The target was the UPF0758 protein YeeS from Gammaproteobacteria.

Target sequence: MTPGERSLIQRALKTLDRHLHEPGVAFTSTRAAREWLILNMAGLEREEFRVLYLNNQNQLIAGETLFTGTINRTEVHPREVIKRALYHNAAAVVLAHNHPSGEVTPSKADRLITERLVQALGLVDIRVPDHLIVGGNQVFSFAEHGLL

Starting minibinder: QLSKASLNRKIPRENLDGIFEFLYLVALELIRQTVPGPDEEFYDEFKKLFDKRKKEYLKNPIITLATLEKFLEEMLETIHEMNKEYQAALNN

Modelled complex:
Amino acid sequence: MTPGERSLIQRALKTLDRHLHEPGVAFTSTRAAREWLILNMAGLEREEFRVLYLNNQNQLIAGETLFTGTINRTEVHPREVIKRALYHNAAAVVLAHNHPSGEVTPSKADRLITERLVQALGLVDIRVPDHLIVGGNQVFSFAEHGLL
Amino acid sequence: QLSKASLNRKIPRENLDGIFEFLYLVALELIRQTVPGPDEEFYDEFKKLFDKRKKEYLKNPIITLATLEKFLEEMLETIHEMNKEYQAALNN
């Protein structure tokens, strides 16, 4: 077991431990997605764009990182997202990216790419129930703020 | 770094479905960090092994964080064994 592997396992267990101190709070598929995104994205020094793939019951079936490095507003291409969503037989996708600054307010570029992806995926009957922005231990939900 | 009290905390069974979905995502990240360029067959085989081992663990009447730690360590061992076989196949 490498130090990196040990670190990931220990951080995952700490995440679950933190949840267990929240009495009466269910660990749903939505919670699993949010916690995994925080686990993997909160400490990133560079922006990454990730997609979580869901079946018709909104159950998570896979997750992928589709872009790493500095996001130049047009580096996320709808055709690549569609290709991977079709490969996974996804009925829906949750979009995610991180702001290394820790601020989670969506930029204009974030809003524009989200609109483009919703339109493109909609043409192939794939829903986008949310886009999540991770910064520190914060998560911003487009859906919760009426932007989806 | 978790205390013995934390590791021995029982996990409510109603949370286990979501928790195993989270652990599957953690296992996919372990693959990404450990296996160079795995193909679709690698991921398909791993999912079968993950689901099989999950079903075995769910037969335990008491599941704790220590139980889940052991489960993840076994999944990592499975990934390493699969990677050995995968690398051997690429060299043939």
């Amino acid at each position: 077991m490498t130090p990196g592997e040990r670190s990931l396992i220990q951080r995952a267990l700490k995440t679950l431990d933190r949840h267990l101190h929240e009495p009466g709070v269910a660990f749903t598929s939505t919670r699993a997605a949010r916690e995994w995104l925080i686990l993997n994205m909160a400490g990133l020094e560079r922006e990454e764009f990730r997609v979580l793939y869901l079946n018709n019951q909104n159950q998570l079936i896979a997750g992928e990182t589709l872009f790493t490095g500095t996001i130049n507003r047009t580096e996320v291409h709808p055709r690549e997202v569609i290709k991977r969503a079709l490969y996974h037989n996804a009925a829906a996708v949750v979009l995610a990216h991180n702001h290394p600054s820790g601020e989670v307010t969506p930029s204009k570029a974030d809003r524009l790419i989200t609109e483009r992806l919703v339109q493109a995926l909609g043409l192939v009957d794939i829903r986008v129930p949310d886009h999540l922005i991770v910064g520190g231990n914060q998560v911003f939900s487009f859906a919760e703020h009426g932007l989806l | 770094q978790l205390s013995k009290a934390s590791l021995n905390r029982k996990i409510p069974r109603e949370n286990l479905d979501g928790i195993f979905e989270f652990l599957y995502l953690v296992a996919l990240e372990l693959i990404r960090q450990t296996v160079p360029g795995p193909d679709e067959e690698f991921y398909d085989e791993f999912k079968k092994l993950f689901d099989k081992r999950k079903k075995e663990y769910l037969k335990n009447p008491i599941i704790t964080l220590a139980t889940l730690e052991k489960f993840l360590e076994e999944m990592l061992e499975t990934i390493h064994e699969m990677n050995k076989e995968y690398q051997a196949a690429l060299n043939n």

All structures and effects on binding were computed, not measured.

The first variant, Q1S, changed the binder's N-terminal residue, which only grazed target K14. Honestly, the mutant looked like a wash in the prediction, and the starting design remained the parent. Serine brushed target Q10 and K14, probably too lightly to matter.

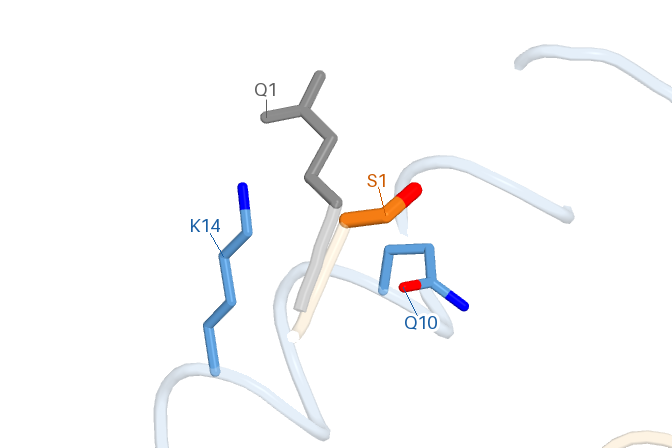
Q1S beside target Q10 and K14, with the old side chain gray, the new one orange and target residues blue. Dashes in these pictures mark polar contacts in a single prediction; some don't hold up in repeat predictions, and the text doesn't count them.

L28Q replaced a leucine in the binder's second helix that scarcely reached target A62 and G63. The variant's predicted affinity rose above the parent's, and it became the new parent. Glutamine rested against A62 and hydrogen-bonded to the backbone of G63, suggesting that its amide found a polar partner that leucine could not use.

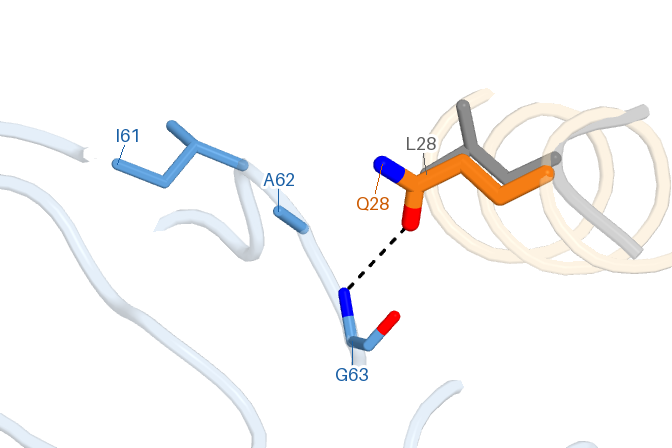
L28Q with target I61, A62 and G63.

Q1S was tried again on this parent, where the glutamine skimmed target Q10 and K14. Taken alone, the replacement was predicted to leave binding about as tight as before, and it was not kept. Serine retained only a faint contact with Q10, consistent with a peripheral position.

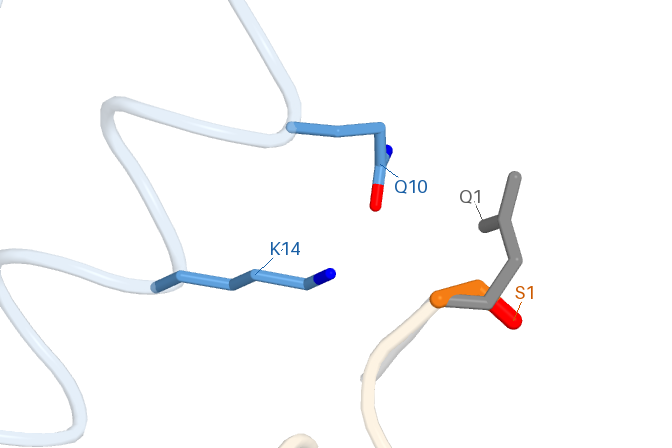
Q1S with target Q10 and K14.

F22N replaced a second-helix ring surrounded by target A12, T15, L16, F27, A32, E35, W36 and L39. The mutant looked like a step backward in the model. Asparagine touched target L16, A32 and A33 and hydrogen-bonded to the backbone of S29 and A33, but those bonds apparently could not make up for emptying a largely hydrophobic pocket.

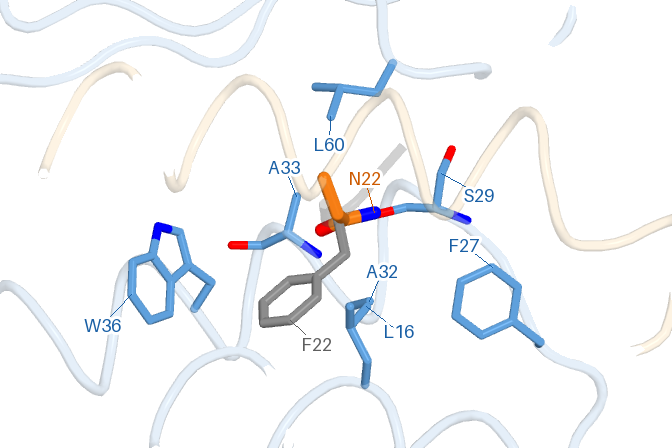
F22N among target L16, F27, S29, A32, A33 and W36.

L25H changed a leucine one turn further along, which lay against target W36 and A62 and hydrogen-bonded to W36 through its backbone. Computed affinity sank below the parent's. Histidine contacted target W36 and L60, but the backbone bond disappeared, as did the bond from binder Q28 to target G63. A rigid, more polar ring probably fitted this spot less well.

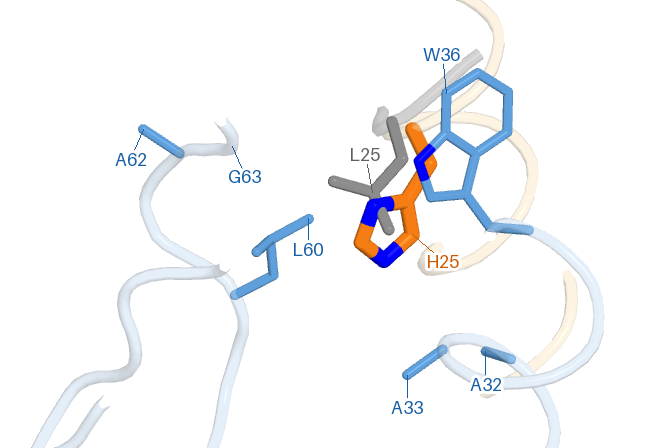
L25H with target W36, L60, A62 and G63.

K47W altered a lysine in the binder's third helix that just reached target I61. Taken alone, the variant was expected to bind less tightly than the parent. Tryptophan made no lasting target contact, and the salt bridge from binder E40 to target R84 was lost. The cost may have been indirect, since the local contacts explained little.

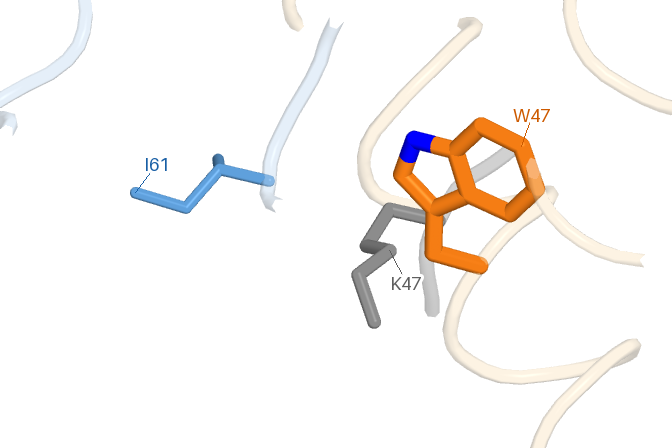
K47W with target I61.

I19R put arginine in place of a second-helix isoleucine seated against target L16 and F27. Honestly, the prediction looked like a large step backward. Arginine reached the same residues, while binder N15 lost its packing against F27. The likely cost was holding a long, charged side chain in a hydrophobic patch.

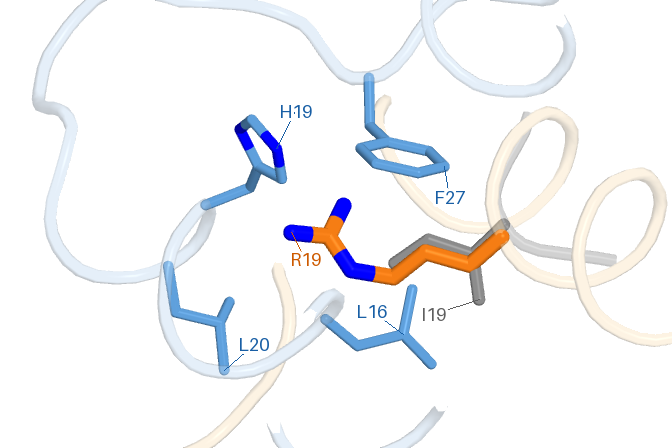
I19R among target L16, H19, L20 and F27.

E21N/L72M changed two helices. Binder E21, in the second, hydrogen-bonded to target S29 and touched Q59 and L60, while binder L72, in the fourth, leaned on target I9. The variant's modelled affinity fell below the parent's. Asparagine kept the S29 bond but lost Q59 and L60, and methionine still met I9. Shorter reach at position 21 was a plausible cause, though neither replacement was tested alone.

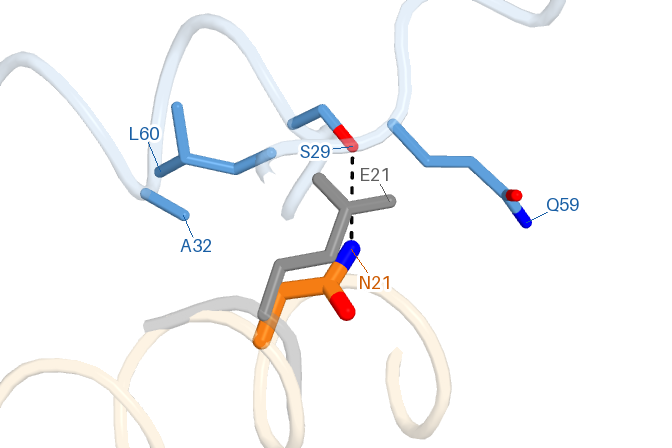
E21N with target S29, A32, Q59 and L60.

E21Y/K47Y put tyrosines in place of that same S29-bonded glutamate and the lysine near target I61. Together, the replacements were predicted to loosen binding. Binder Y21 lay against target L60 and I61 without the S29 bond, and Y47 found no stable partner. Target F27 also lost its hydrogen bond with binder N15 and its contact with binder F22. The binder may have shifted, but neither tyrosine could be singled out.

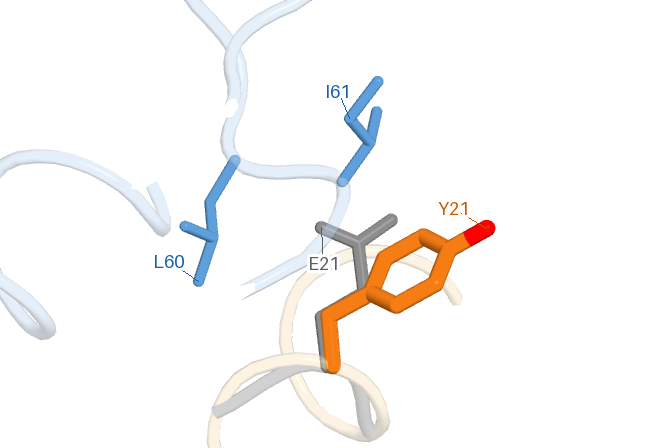
E21Y with target L60 and I61, the old binder superimposed on the new pose.

L25Y returned to the binder leucine beside target W36 and A62. The mutant looked like a setback for predicted binding. Tyrosine spread over target A32, A33, W36 and L60, but the backbone bond to W36 was lost, along with the links from binder Q28 to target G63 and binder E40 to target R84. As with histidine, a ring here seemed to disturb the surrounding polar contacts.

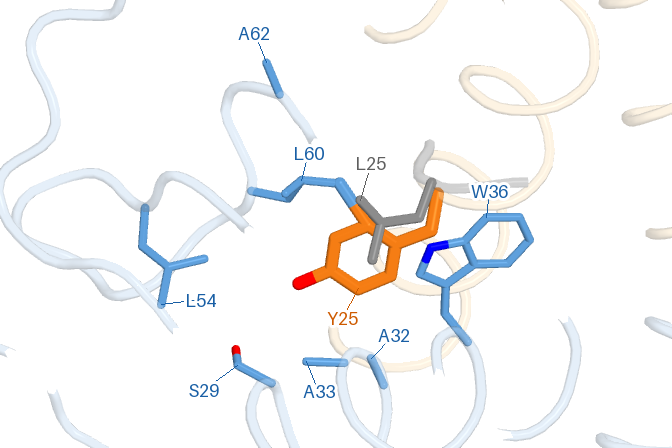
L25Y among target A32, A33, W36, L60 and A62.

N15A trimmed an asparagine early in the binder's second helix, which touched target A26 and F27 and hydrogen-bonded to the F27 backbone. Predicted affinity dropped below the parent's. Alanine hardly reached F27, so it probably gave up both the bond and the packing for nothing in return.

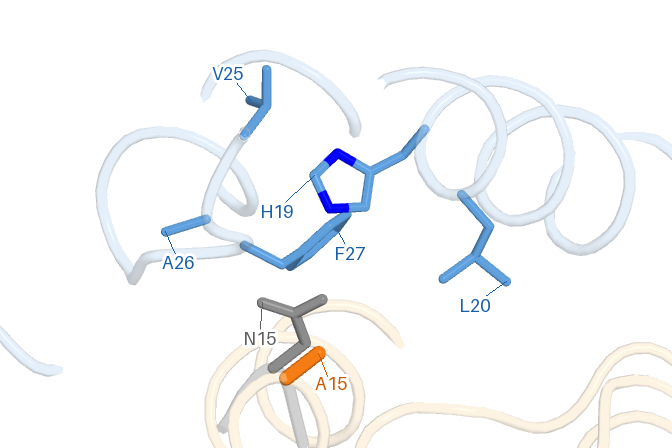
N15A with target V25, A26 and F27.

Q1S/N15L paired the terminal replacement, near target Q10 and K14, with leucine in place of that F27-bonded asparagine. This variant was predicted to bind more tightly than the parent, and both replacements were carried forward. Serine had no steady target contact, while leucine sat against F27. Binder F22 and L25 gained target A33 and L25 also reached target L52, though F22 lost F27 and E35. Because Q1S alone had been neutral, N15L likely supplied the gain, with enough nonpolar bulk to offset the missing bond where alanine could not.

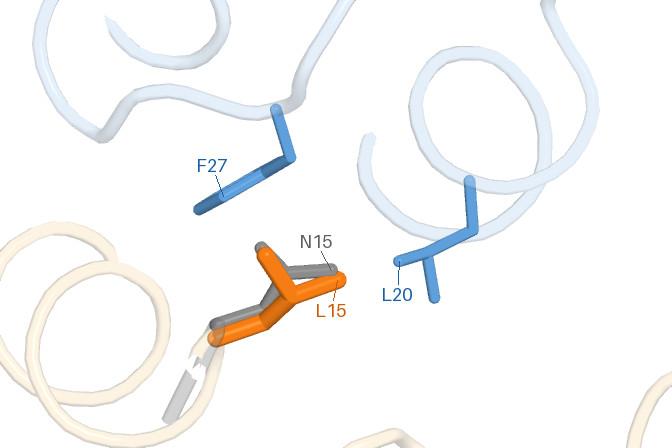
N15L with target L20 and F27, the old binder superimposed on the new pose.

E69V replaced a fourth-helix glutamate that hydrogen-bonded to target Q10 and rested on L13. The mutant looked like a step backward in the calculation. Valine preserved the L13 contact but could not make the bond, a likely source of the decline. A salt bridge from binder R32 to target E48 also disappeared.

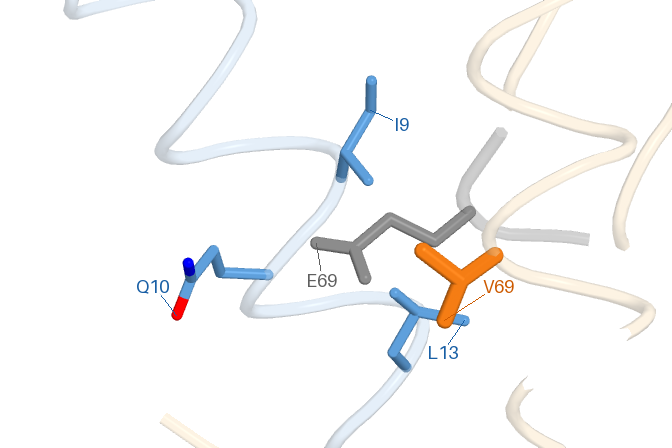
E69V with target I9, Q10 and L13.

E21S/Q33F changed two second-helix residues, the glutamate bonded to target S29 and a glutamine lying against target L8. Expected affinity stayed about level with the parent's, and the pair was not kept. Serine hydrogen-bonded to the backbone of target L60, and phenylalanine covered target G4, E5 and L8. Meanwhile, the binder's third helix lost contacts with target R84 and Y87, so gains and losses may have cancelled.

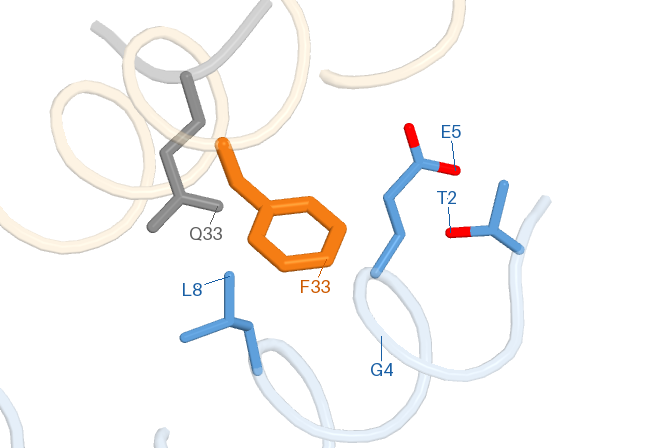
Q33F with target T2, G4, E5 and L8.

I19F/H80K replaced the isoleucine against target L16 and F27 and a fourth-helix histidine hydrogen-bonded to target E5. The variant was predicted to bind far less tightly than the parent. Lysine formed a salt bridge with E5 and phenylalanine added target H19 and L20, but binder L15 came off F27, and binder F22 and L25 came off target A33. Crowding at position 19 would fit the I19R result, although H80K could not be cleared.

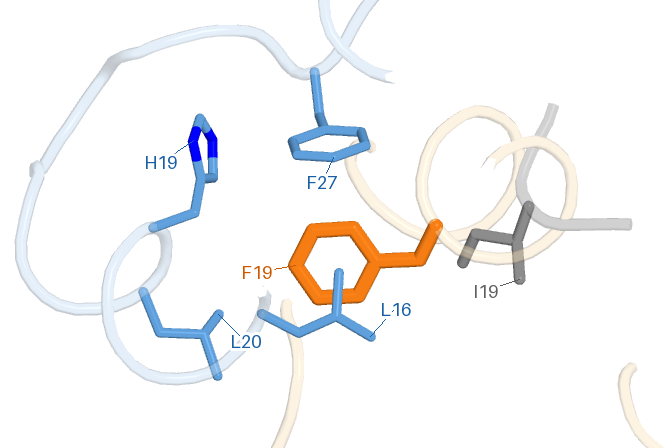
I19F among target L16, H19, L20 and F27.

E40D shortened a third-helix glutamate that formed a salt bridge with target R84 and lay against Y87. Honestly, the mutant looked like an improvement in predicted binding, and it became the parent. Aspartate kept both contacts despite sitting near the like charge of target E64. Elsewhere, binder L15 gained target A26, and binder E21 gained target Q59 and a bond to the L60 backbone. The shorter acid may have let the binder settle better, though its own contacts did not explain the gain.

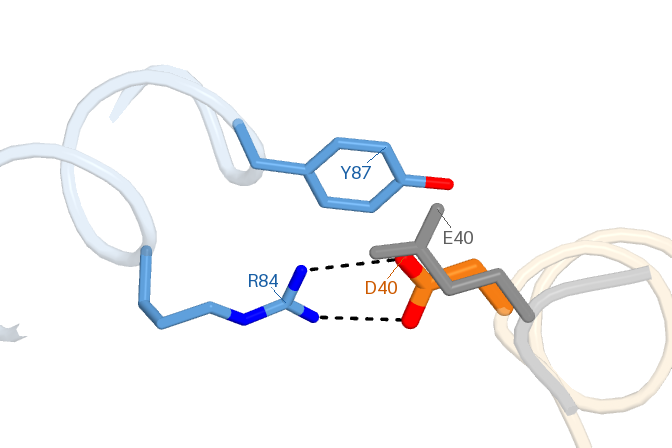
E40D with target R84 and Y87.

The best design overall carried Q1S/N15L/L28Q/E40D and ranked far above the start, with a confidently predicted interface.

Final sequence: SLSKASLNRKIPRELLDGIFEFLYLVAQELIRQTVPGPDDEFYDEFKKLFDKRKKEYLKNPIITLATLEKFLEEMLETIHEMNKEYQAALNN

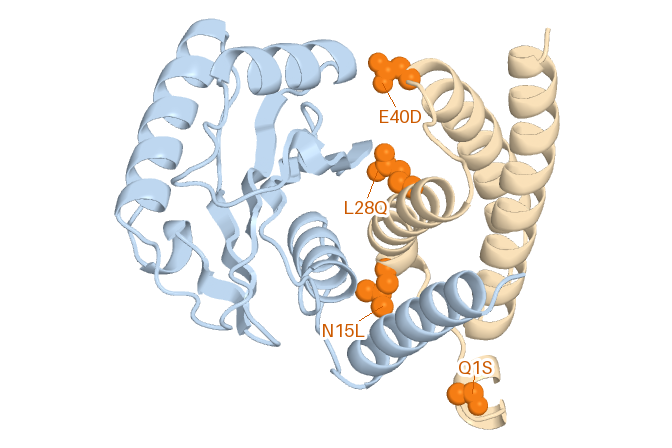
The whole final complex, with the target pale blue, the binder pale orange and side chains that differ from the start as orange spheres.

The predictions favored a hydrophobic face on the binder's second helix: leucine at 15 against target F27, compact isoleucine at 19 against target L16 and F27, phenylalanine at 22 in the pocket lined by target L16, W36 and L39, and leucine at 25 against target W36. Around that face they favored polar partners, namely glutamine at 28 for the target G63 backbone, aspartate at 40 for target R84 and glutamate at 69 for target Q10. Glutamate at 21 suited target S29, although it was only ever replaced alongside another residue, and position 1 mattered little. The predictions disfavored a small polar residue at 22, alanine at 15, valine at 69, rings at 25, tryptophan at 47 and, most strongly, arginine or probably any added bulk at 19.